User: The target, a putative PIN family toxin from Rubrivirga, has this sequence: MSSPRCVVDTNVLISAGLFRDRGPRRLVEWVIRYGTLLASEETVKEFRSRFVGRDKFDRYLPKESREEFVVEVIEDSEVVAVTTRLALCRDPDDDRFAELALDGAADVVVTGNTRDFPADIRGIPVVTPAAFVERYVGR

The starting antibody Fv is: VH: EVQLVESGGGLVQPGGSLRLSCAASGFTFFQGSVHWVRQAPGKGLEWVGLIYSLVGLTIYDPKFQDRATISADNSKNTAYLQMNSLRAEDTAVYYCARRFRRGFAYWGQGTLVTVSS VL: DIQMTQSPSSLSASVGDRVTITCRASRDEGYYDNWYQQKPGKAPKVLIYYTDYLAEGVPSRFSGSGSGTDYTLTISSLQPEDFATYYCLQGYPRPATFGQGTKVEIK

Predicted complex (target, then binder):
Amino acid sequence: MSSPRCVVDTNVLISAGLFRDRGPRRLVEWVIRYGTLLASEETVKEFRSRFVGRDKFDRYLPKESREEFVVEVIEDSEVVAVTTRLALCRDPDDDRFAELALDGAADVVVTGNTRDFPADIRGIPVVTPAAFVERYVGR
Amino acid sequence: EVQLVESGGGLVQPGGSLRLSCAASGFTFFQGSVHWVRQAPGKGLEWVGLIYSLVGLTIYDPKFQDRATISADNSKNTAYLQMNSLRAEDTAVYYCARRFRRGFAYWGQGTLVTVSS
Amino acid sequence: DIQMTQSPSSLSASVGDRVTITCRASRDEGYYDNWYQQKPGKAPKVLIYYTDYLAEGVPSRFSGSGSGTDYTLTISSLQPEDFATYYCLQGYPRPATFGQGTKVEIK
Repeated sequence: MSSPRCVVDTNVLISAGLFRDRGPRRLVEWVIRYGTLLASEETVKEFRSRFVGRDKFDRYLPKESREEFVVEVIEDSEVVAVTTRLALCRDPDDDRFAELALDGAADVVVTGNTRDFPADIRGIPVVTPAAFVERYVGR
Repeated sequence: EVQLVESGGGLVQPGGSLRLSCAASGFTFFQGSVHWVRQAPGKGLEWVGLIYSLVGLTIYDPKFQDRATISADNSKNTAYLQMNSLRAEDTAVYYCARRFRRGFAYWGQGTLVTVSS
Repeated sequence: DIQMTQSPSSLSASVGDRVTITCRASRDEGYYDNWYQQKPGKAPKVLIYYTDYLAEGVPSRFSGSGSGTDYTLTISSLQPEDFATYYCLQGYPRPATFGQGTKVEIK
């Protein structure tokens, strides 16, 4: 039984940080415990800048708590040196997740916005958080 | 293979300062955090703090915050712990450690700091 | 912030005995516990990640369990190489905190 290598987009990570008892949080904790969370310099910096560096989440969590969650997630991630460049996604800023998936030998990419991605990335499936939970966590 | 080697321990007088090094091999240093953990002779383990150099982040146990500084030099694949205003109770073996799956999977052998007059 | 109270502080046991060590967190804000073994003059060695995940190369006689504030390390049949000091760790939220340790000695 192999541990899946997972790319999880920034919005799913932010949702996991905001809502302790929701699906995204369960998914992220499952991946940290039983799989491998893949990251790159670009995805780590995006996660931190969007979740900690913006005031819009001040109403939900103190900045210190958001920083602590970011550190907790990235400390257990495998950071990949990404060299591949792709132009696959409708939003070019999301190409970094596809590039990470390819160079990190991901088994799956998890996003709430599957419309933005091709159906797969050279054989790597792109799934919603709900589909991930059904396939791996629900067992 | 991942290896961590601490250095810079020794005898220091009370009130003095000390800089410890943690040299890493077998992994790219910016790809994770490095933690400092200490153990006084005959006592338990005590977490000092961490550095995650990819984002320039340090976190300390509050009891060390005012006199400890953790830093890194990525070009040397090395992390540092600077301790100031040393006291007898700072006598300990100082370890660096690297995390995997929320546990410290890799430890150095430790470096002994003795604070005595 | 979170204190980990480990018990017992020491125990004496014979080869073949079942040994149980507990840790209690002062608050239920952590989602995991780790266990470490340490022999004199050596660095700690991880046994259990994340409450119940056995580290690579660790014998199956070691197991972890727990949730909320109560966590347990079990050695199902104590072996001569298991006489050591054991520590639990809570690593989230920070600061990370270790239990005081449990010394397992030969009876």

Where do they meet?

Expert: Mainly along the target's acidic helix from Glu67 to Asp76, flanked by helical stretches around Ile32 and Val44. H: and L: mark the antibody's heavy and light chains, each numbered sequentially; target residues have no prefix. All structures and binding outcomes here are computed, not measured.

User: What does H:S33I/H:F100N do?

Expert: Predicted affinity increases. H:Ser33 hydrogen-bonds to Glu75, whereas isoleucine packs against both Glu75 and Ile74, plausibly making better use of the helix's nonpolar surface. H:100 only grazes the target either way. Neither mutation can be credited alone, and both carry forward.

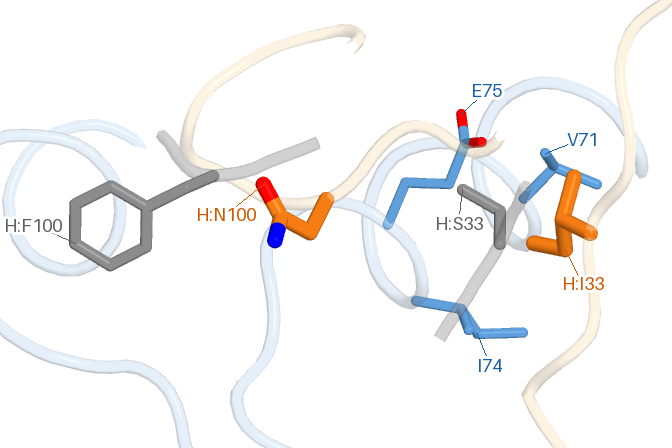
H:S33I/H:F100N near Val71, Ile74 and Glu75, with old side chains gray, new ones orange and target residues blue. These views use one predicted model apiece and draw its polar contacts as dashes; the text goes by what most predictions agree on, which may be fewer bonds.

User: And H:R99P/H:N100E/L:E29Q on top of that?

Expert: This variant is predicted to bind more weakly. H:Arg99 forms salt bridges with Glu72, Glu75 and Asp76, while proline merely rests against Glu75. The other two positions lose only marginal contacts, so the missing positive charge is the likeliest cause.

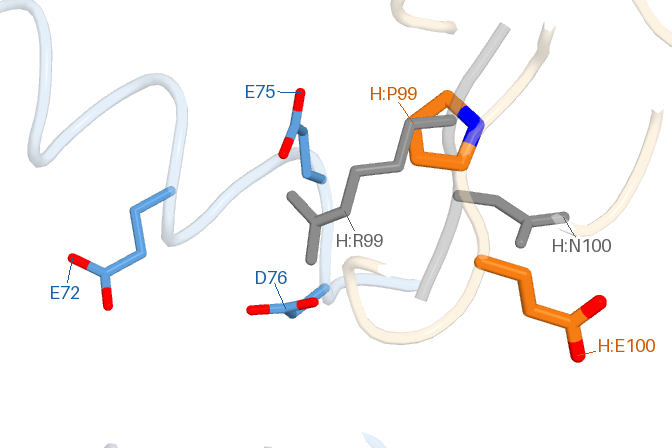
H:R99P/H:N100E near Glu72, Glu75 and Asp76.

User: What about H:V55L?

Expert: It is predicted to be advantageous. Valine packs only against Arg48, but the longer leucine also reaches Val44 and Lys45. Lysine and arginine have nonpolar stems, so this charged patch can suit a hydrophobic partner. H:Leu55 joins the best design so far.

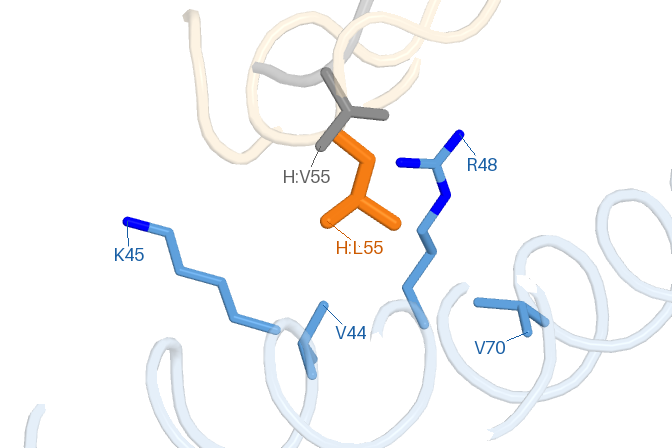
H:V55L near Val44, Lys45, Arg48 and Val70.

User: How does H:T28D/H:R101K/L:Y53S fare?

Expert: Predicted affinity is essentially unchanged, so it is not carried forward. H:Lys101 trades arginine's salt bridge with Glu78 for hydrogen bonds to the Ile32 and Gly35 backbone. L:Ser53 gives up tyrosine's packing and backbone hydrogen bond at Arg33, and H:28 has no stable contact. Gains and losses may cancel.

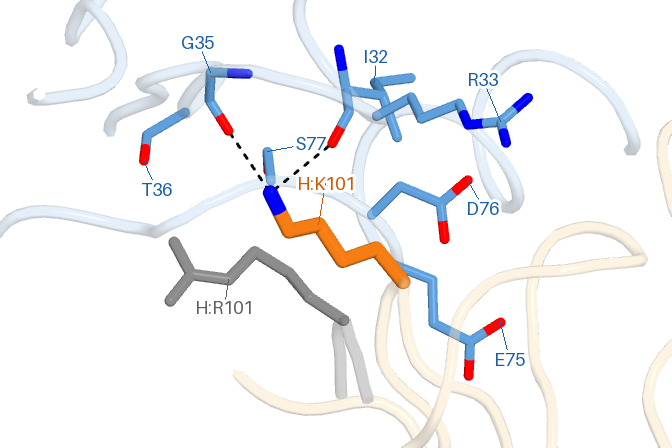
H:R101K near Ile32, Gly35, Asp76 and Ser77.

User: What if the combination is H:T28D/H:Y52N?

Expert: The predicted effect is negative. H:Tyr52 lies against Val44 and Ile74, whereas the small, polar asparagine only brushes Val71 and Ile74. H:Leu54 and H:Leu55 also lose Lys45. Since H:28 stays out of contact, the lost ring probably matters most.

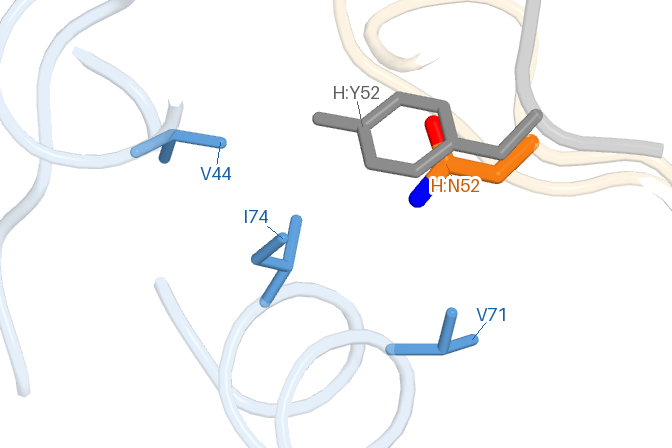
H:Y52N near Val44, Val71 and Ile74.

User: And H:Y52N/H:L54F/H:R101K?

Expert: The calculation disfavors it. H:Asn52 again loses the ring's packing, and H:Phe54 retains only Glu41 of leucine's contacts with Glu41, Val44 and Lys45. H:Lys101 reaches the Ile32 and Gly35 backbone, which apparently cannot offset the thinner packing.

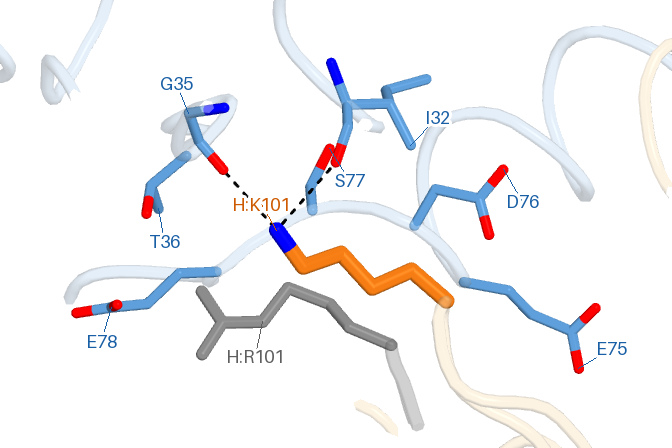
H:R101K near Ile32, Gly35, Asp76 and Glu78.

User: What does L:Y53S do alone?

Expert: It is predicted to be tolerated, without a gain, and is not kept. Serine scarcely reaches Arg33, losing tyrosine's packing and backbone hydrogen bond, which suggests those contacts contribute little.

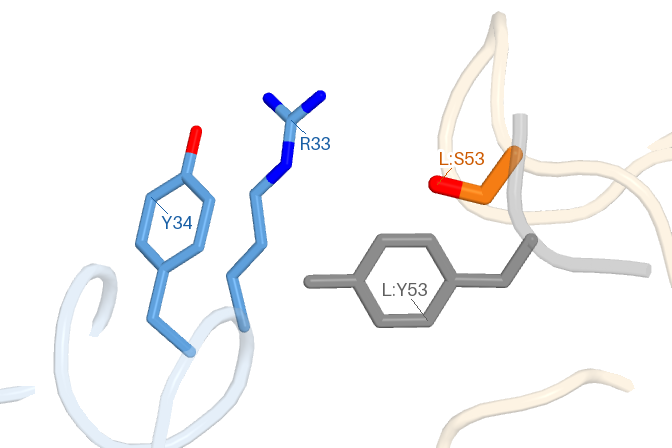
L:Y53S near Arg33 and Tyr34.

User: How about H:F30Y/H:G32Y/H:R101K?

Expert: This variant is predicted to bind more tightly, and becomes the best design so far. H:Phe30 only skims Glu41, but tyrosine's added hydroxyl hydrogen-bonds to it. H:Lys101 again swaps the Glu78 salt bridge for backbone hydrogen bonds, while H:32 makes no stable contact. The Glu41 bond is a plausible contributor, though no variant isolates it.

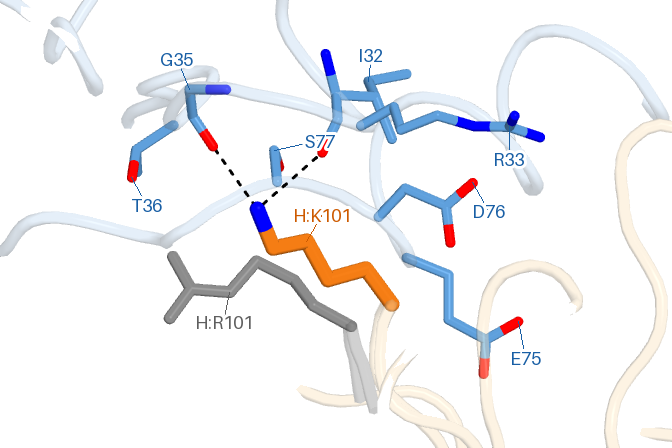
H:R101K near Ile32, Gly35 and Asp76.

User: What happens with H:I33K/H:L54D/L:E29D?

Expert: Predicted affinity decreases sharply. The complex cannot be modelled reliably, so the new contacts are unknown. Previously, H:Ile33 packs against Val71 and Glu75, H:Leu54 against Glu41, Val44 and Lys45, and L:Glu29 just grazes Arg20. Charging two hydrophobic positions may be the problem, especially with aspartate near Glu41.

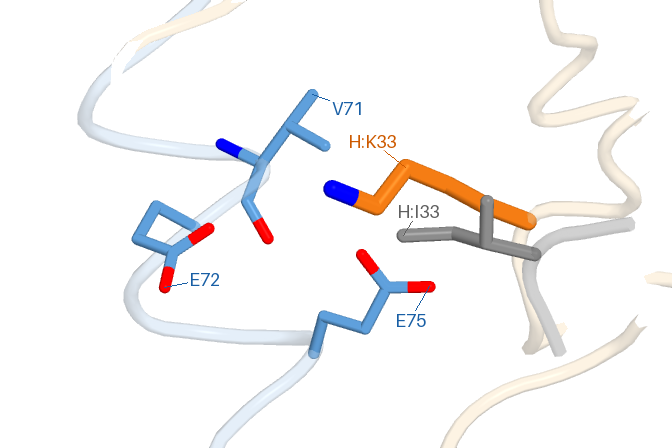
H:I33K laid onto the earlier design's pose, near Val71, Glu72 and Glu75.

User: And L:G91S/L:R94G?

Expert: The predicted effect is neutral, so neither is kept. Glycine loses L:Arg94's salt bridges with Glu72 and Glu75, while L:Ser91 turns a faint contact with Glu72 into a hydrogen bond. Either that compensates, or this arginine matters less than its contacts suggest.

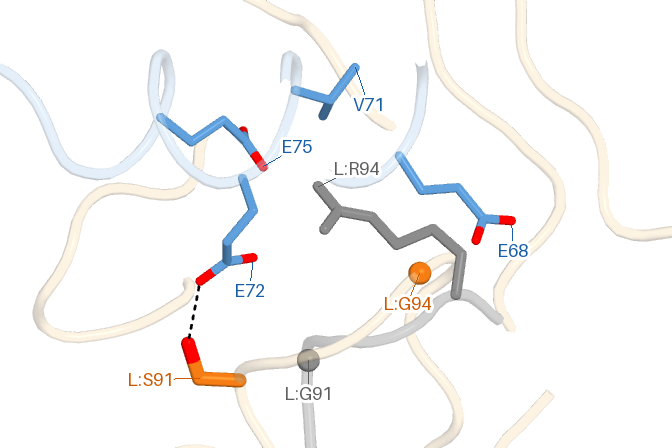
L:R94G/L:G91S near Glu68, Glu72 and Glu75.

User: What about H:L55W?

Expert: It is predicted to be damaging. Tryptophan reaches Val70 and Ile74 but loses leucine's contact with Lys45 and its backbone hydrogen bond to Arg48. H:Tyr52 and H:Leu54 both lose Val44, so the bulky ring seems to displace its neighbors.

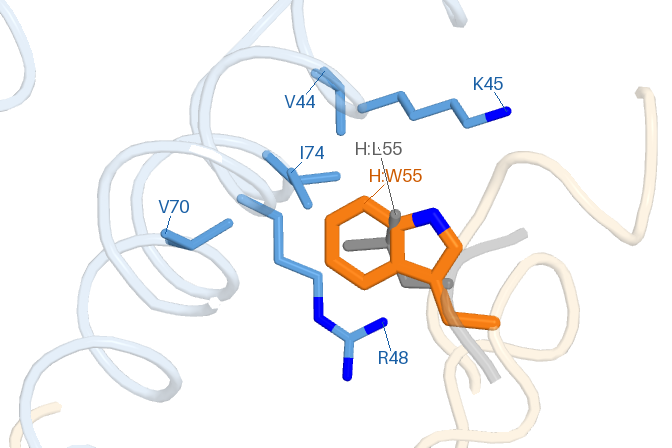
H:L55W near Val44, Lys45, Arg48, Val70 and Ile74.

User: How does H:I33G/H:R99I/L:E29I compare?

Expert: It is predicted to bind much more weakly. H:Ile99 still touches Glu75 but cannot form arginine's three salt bridges, and H:Gly33 has no side chain to cover Val71 and Glu75. L:29 loses only a slight contact with Arg20, so the heavy-chain mutations probably dominate.

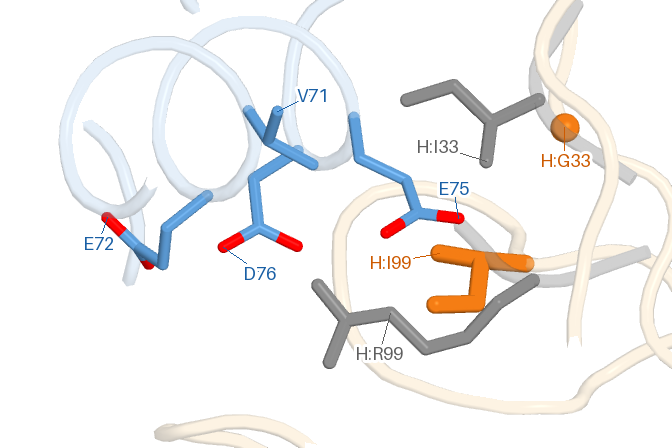
H:R99I/H:I33G near Val71, Glu72, Glu75 and Asp76.

User: And H:L55K?

Expert: The calculation strongly disfavors it. Lysine loses leucine's packing on Val44 and Lys45 and brings a positive charge close to Arg48. Repulsion likely compounds the loss of hydrophobic contact.

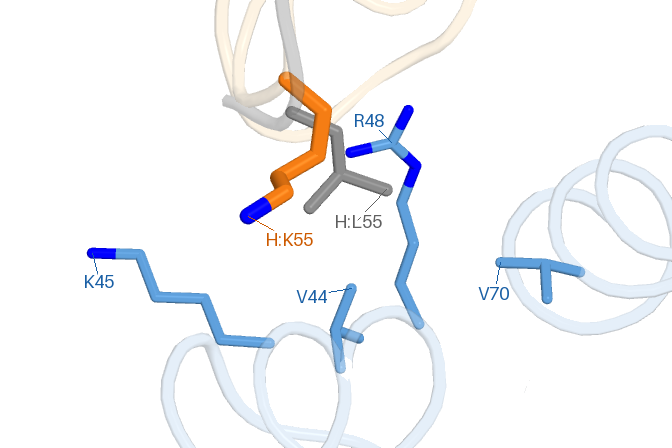
H:L55K near Val44, Lys45, Arg48 and Val70.

User: What does L:Y32N/L:Y53D do?

Expert: Predicted affinity stays about level, and the pair is not adopted. L:Asp53 replaces tyrosine's packing on Arg33 with a salt bridge, while L:32 has no stable contact before or after. A salt bridge exposed to water often gains little, which may apply here.

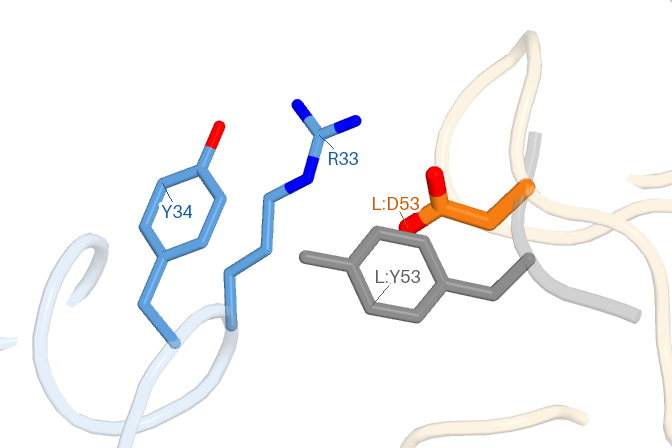
L:Y53D near Arg33 and Tyr34.

User: How about H:T58Q/L:Y53S?

Expert: These are predicted to be tolerated, with no improvement to carry forward. Neither residue at H:58 engages the target, and serine again gives up the packing on Arg33 at no evident cost.

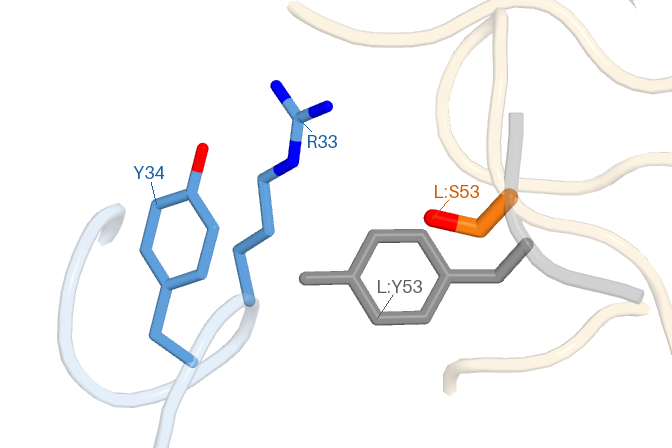
L:Y53S near Arg33 and Tyr34.

User: And H:L50W?

Expert: Predicted affinity decreases. Tryptophan packs against Val71, which leucine hardly reaches, but H:Arg99 loses its salt bridges to Glu72 and Asp76, and L:Arg94 its bridge to Glu72. The extra bulk appears to disturb the charge network.

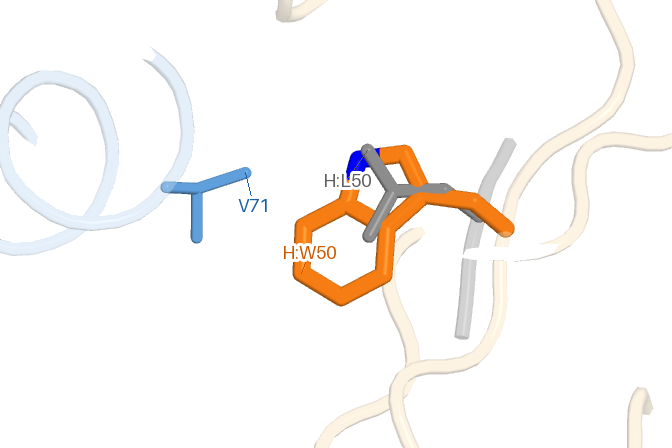
H:L50W near Val71.

User: Which design is best overall?

Expert: The one carrying H:F30Y/H:G32Y/H:S33I/H:V55L/H:F100N/H:R101K. It is predicted to bind far more tightly than the start, with a confidently modelled interface. Its sequence is: VH: EVQLVESGGGLVQPGGSLRLSCAASGFTFYQYIVHWVRQAPGKGLEWVGLIYSLLGLTIYDPKFQDRATISADNSKNTAYLQMNSLRAEDTAVYYCARRNKRGFAYWGQGTLVTVSS VL: DIQMTQSPSSLSASVGDRVTITCRASRDEGYYDNWYQQKPGKAPKVLIYYTDYLAEGVPSRFSGSGSGTDYTLTISSLQPEDFATYYCLQGYPRPATFGQGTKVEIK

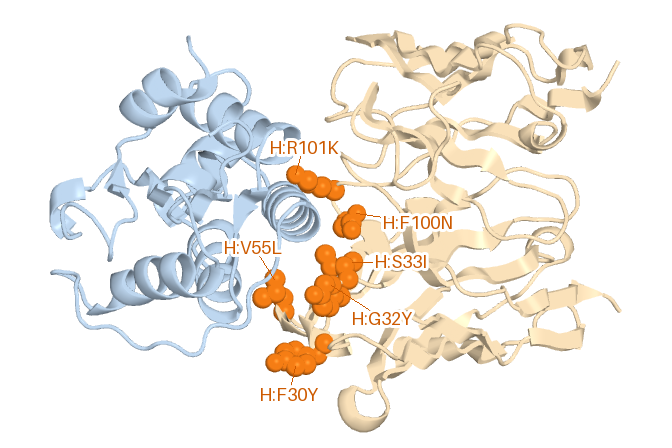
The final complex, with the target pale blue, the binder pale orange and side chains that differ from the start as orange spheres.

User: What does this target want from a binder?

Expert: The predictions favor positive charge facing Glu72, Glu75 and Asp76, especially arginine at H:99, beside hydrophobic packing across Val44, Val71 and Ile74. That packing comes from isoleucine at H:33, an aromatic ring at H:52 and leucines at H:54 and H:55. Leucine's advantage at H:55 is tested in isolation, while support for the others comes from combined mutations.

At the edges, the favored design has tyrosine at H:30 bonding to Glu41 and lysine at H:101 bonding to the Ile32 and Gly35 backbone. L:53 accepts varied side chains, and L:Arg94 appears replaceable, at least alongside L:Ser91.

The predictions argue against removing the charge at H:99, shrinking or charging the hydrophobic residues, placing lysine beside Arg48, and fitting tryptophan into H:50 or H:55, where new contacts come at the expense of existing ones.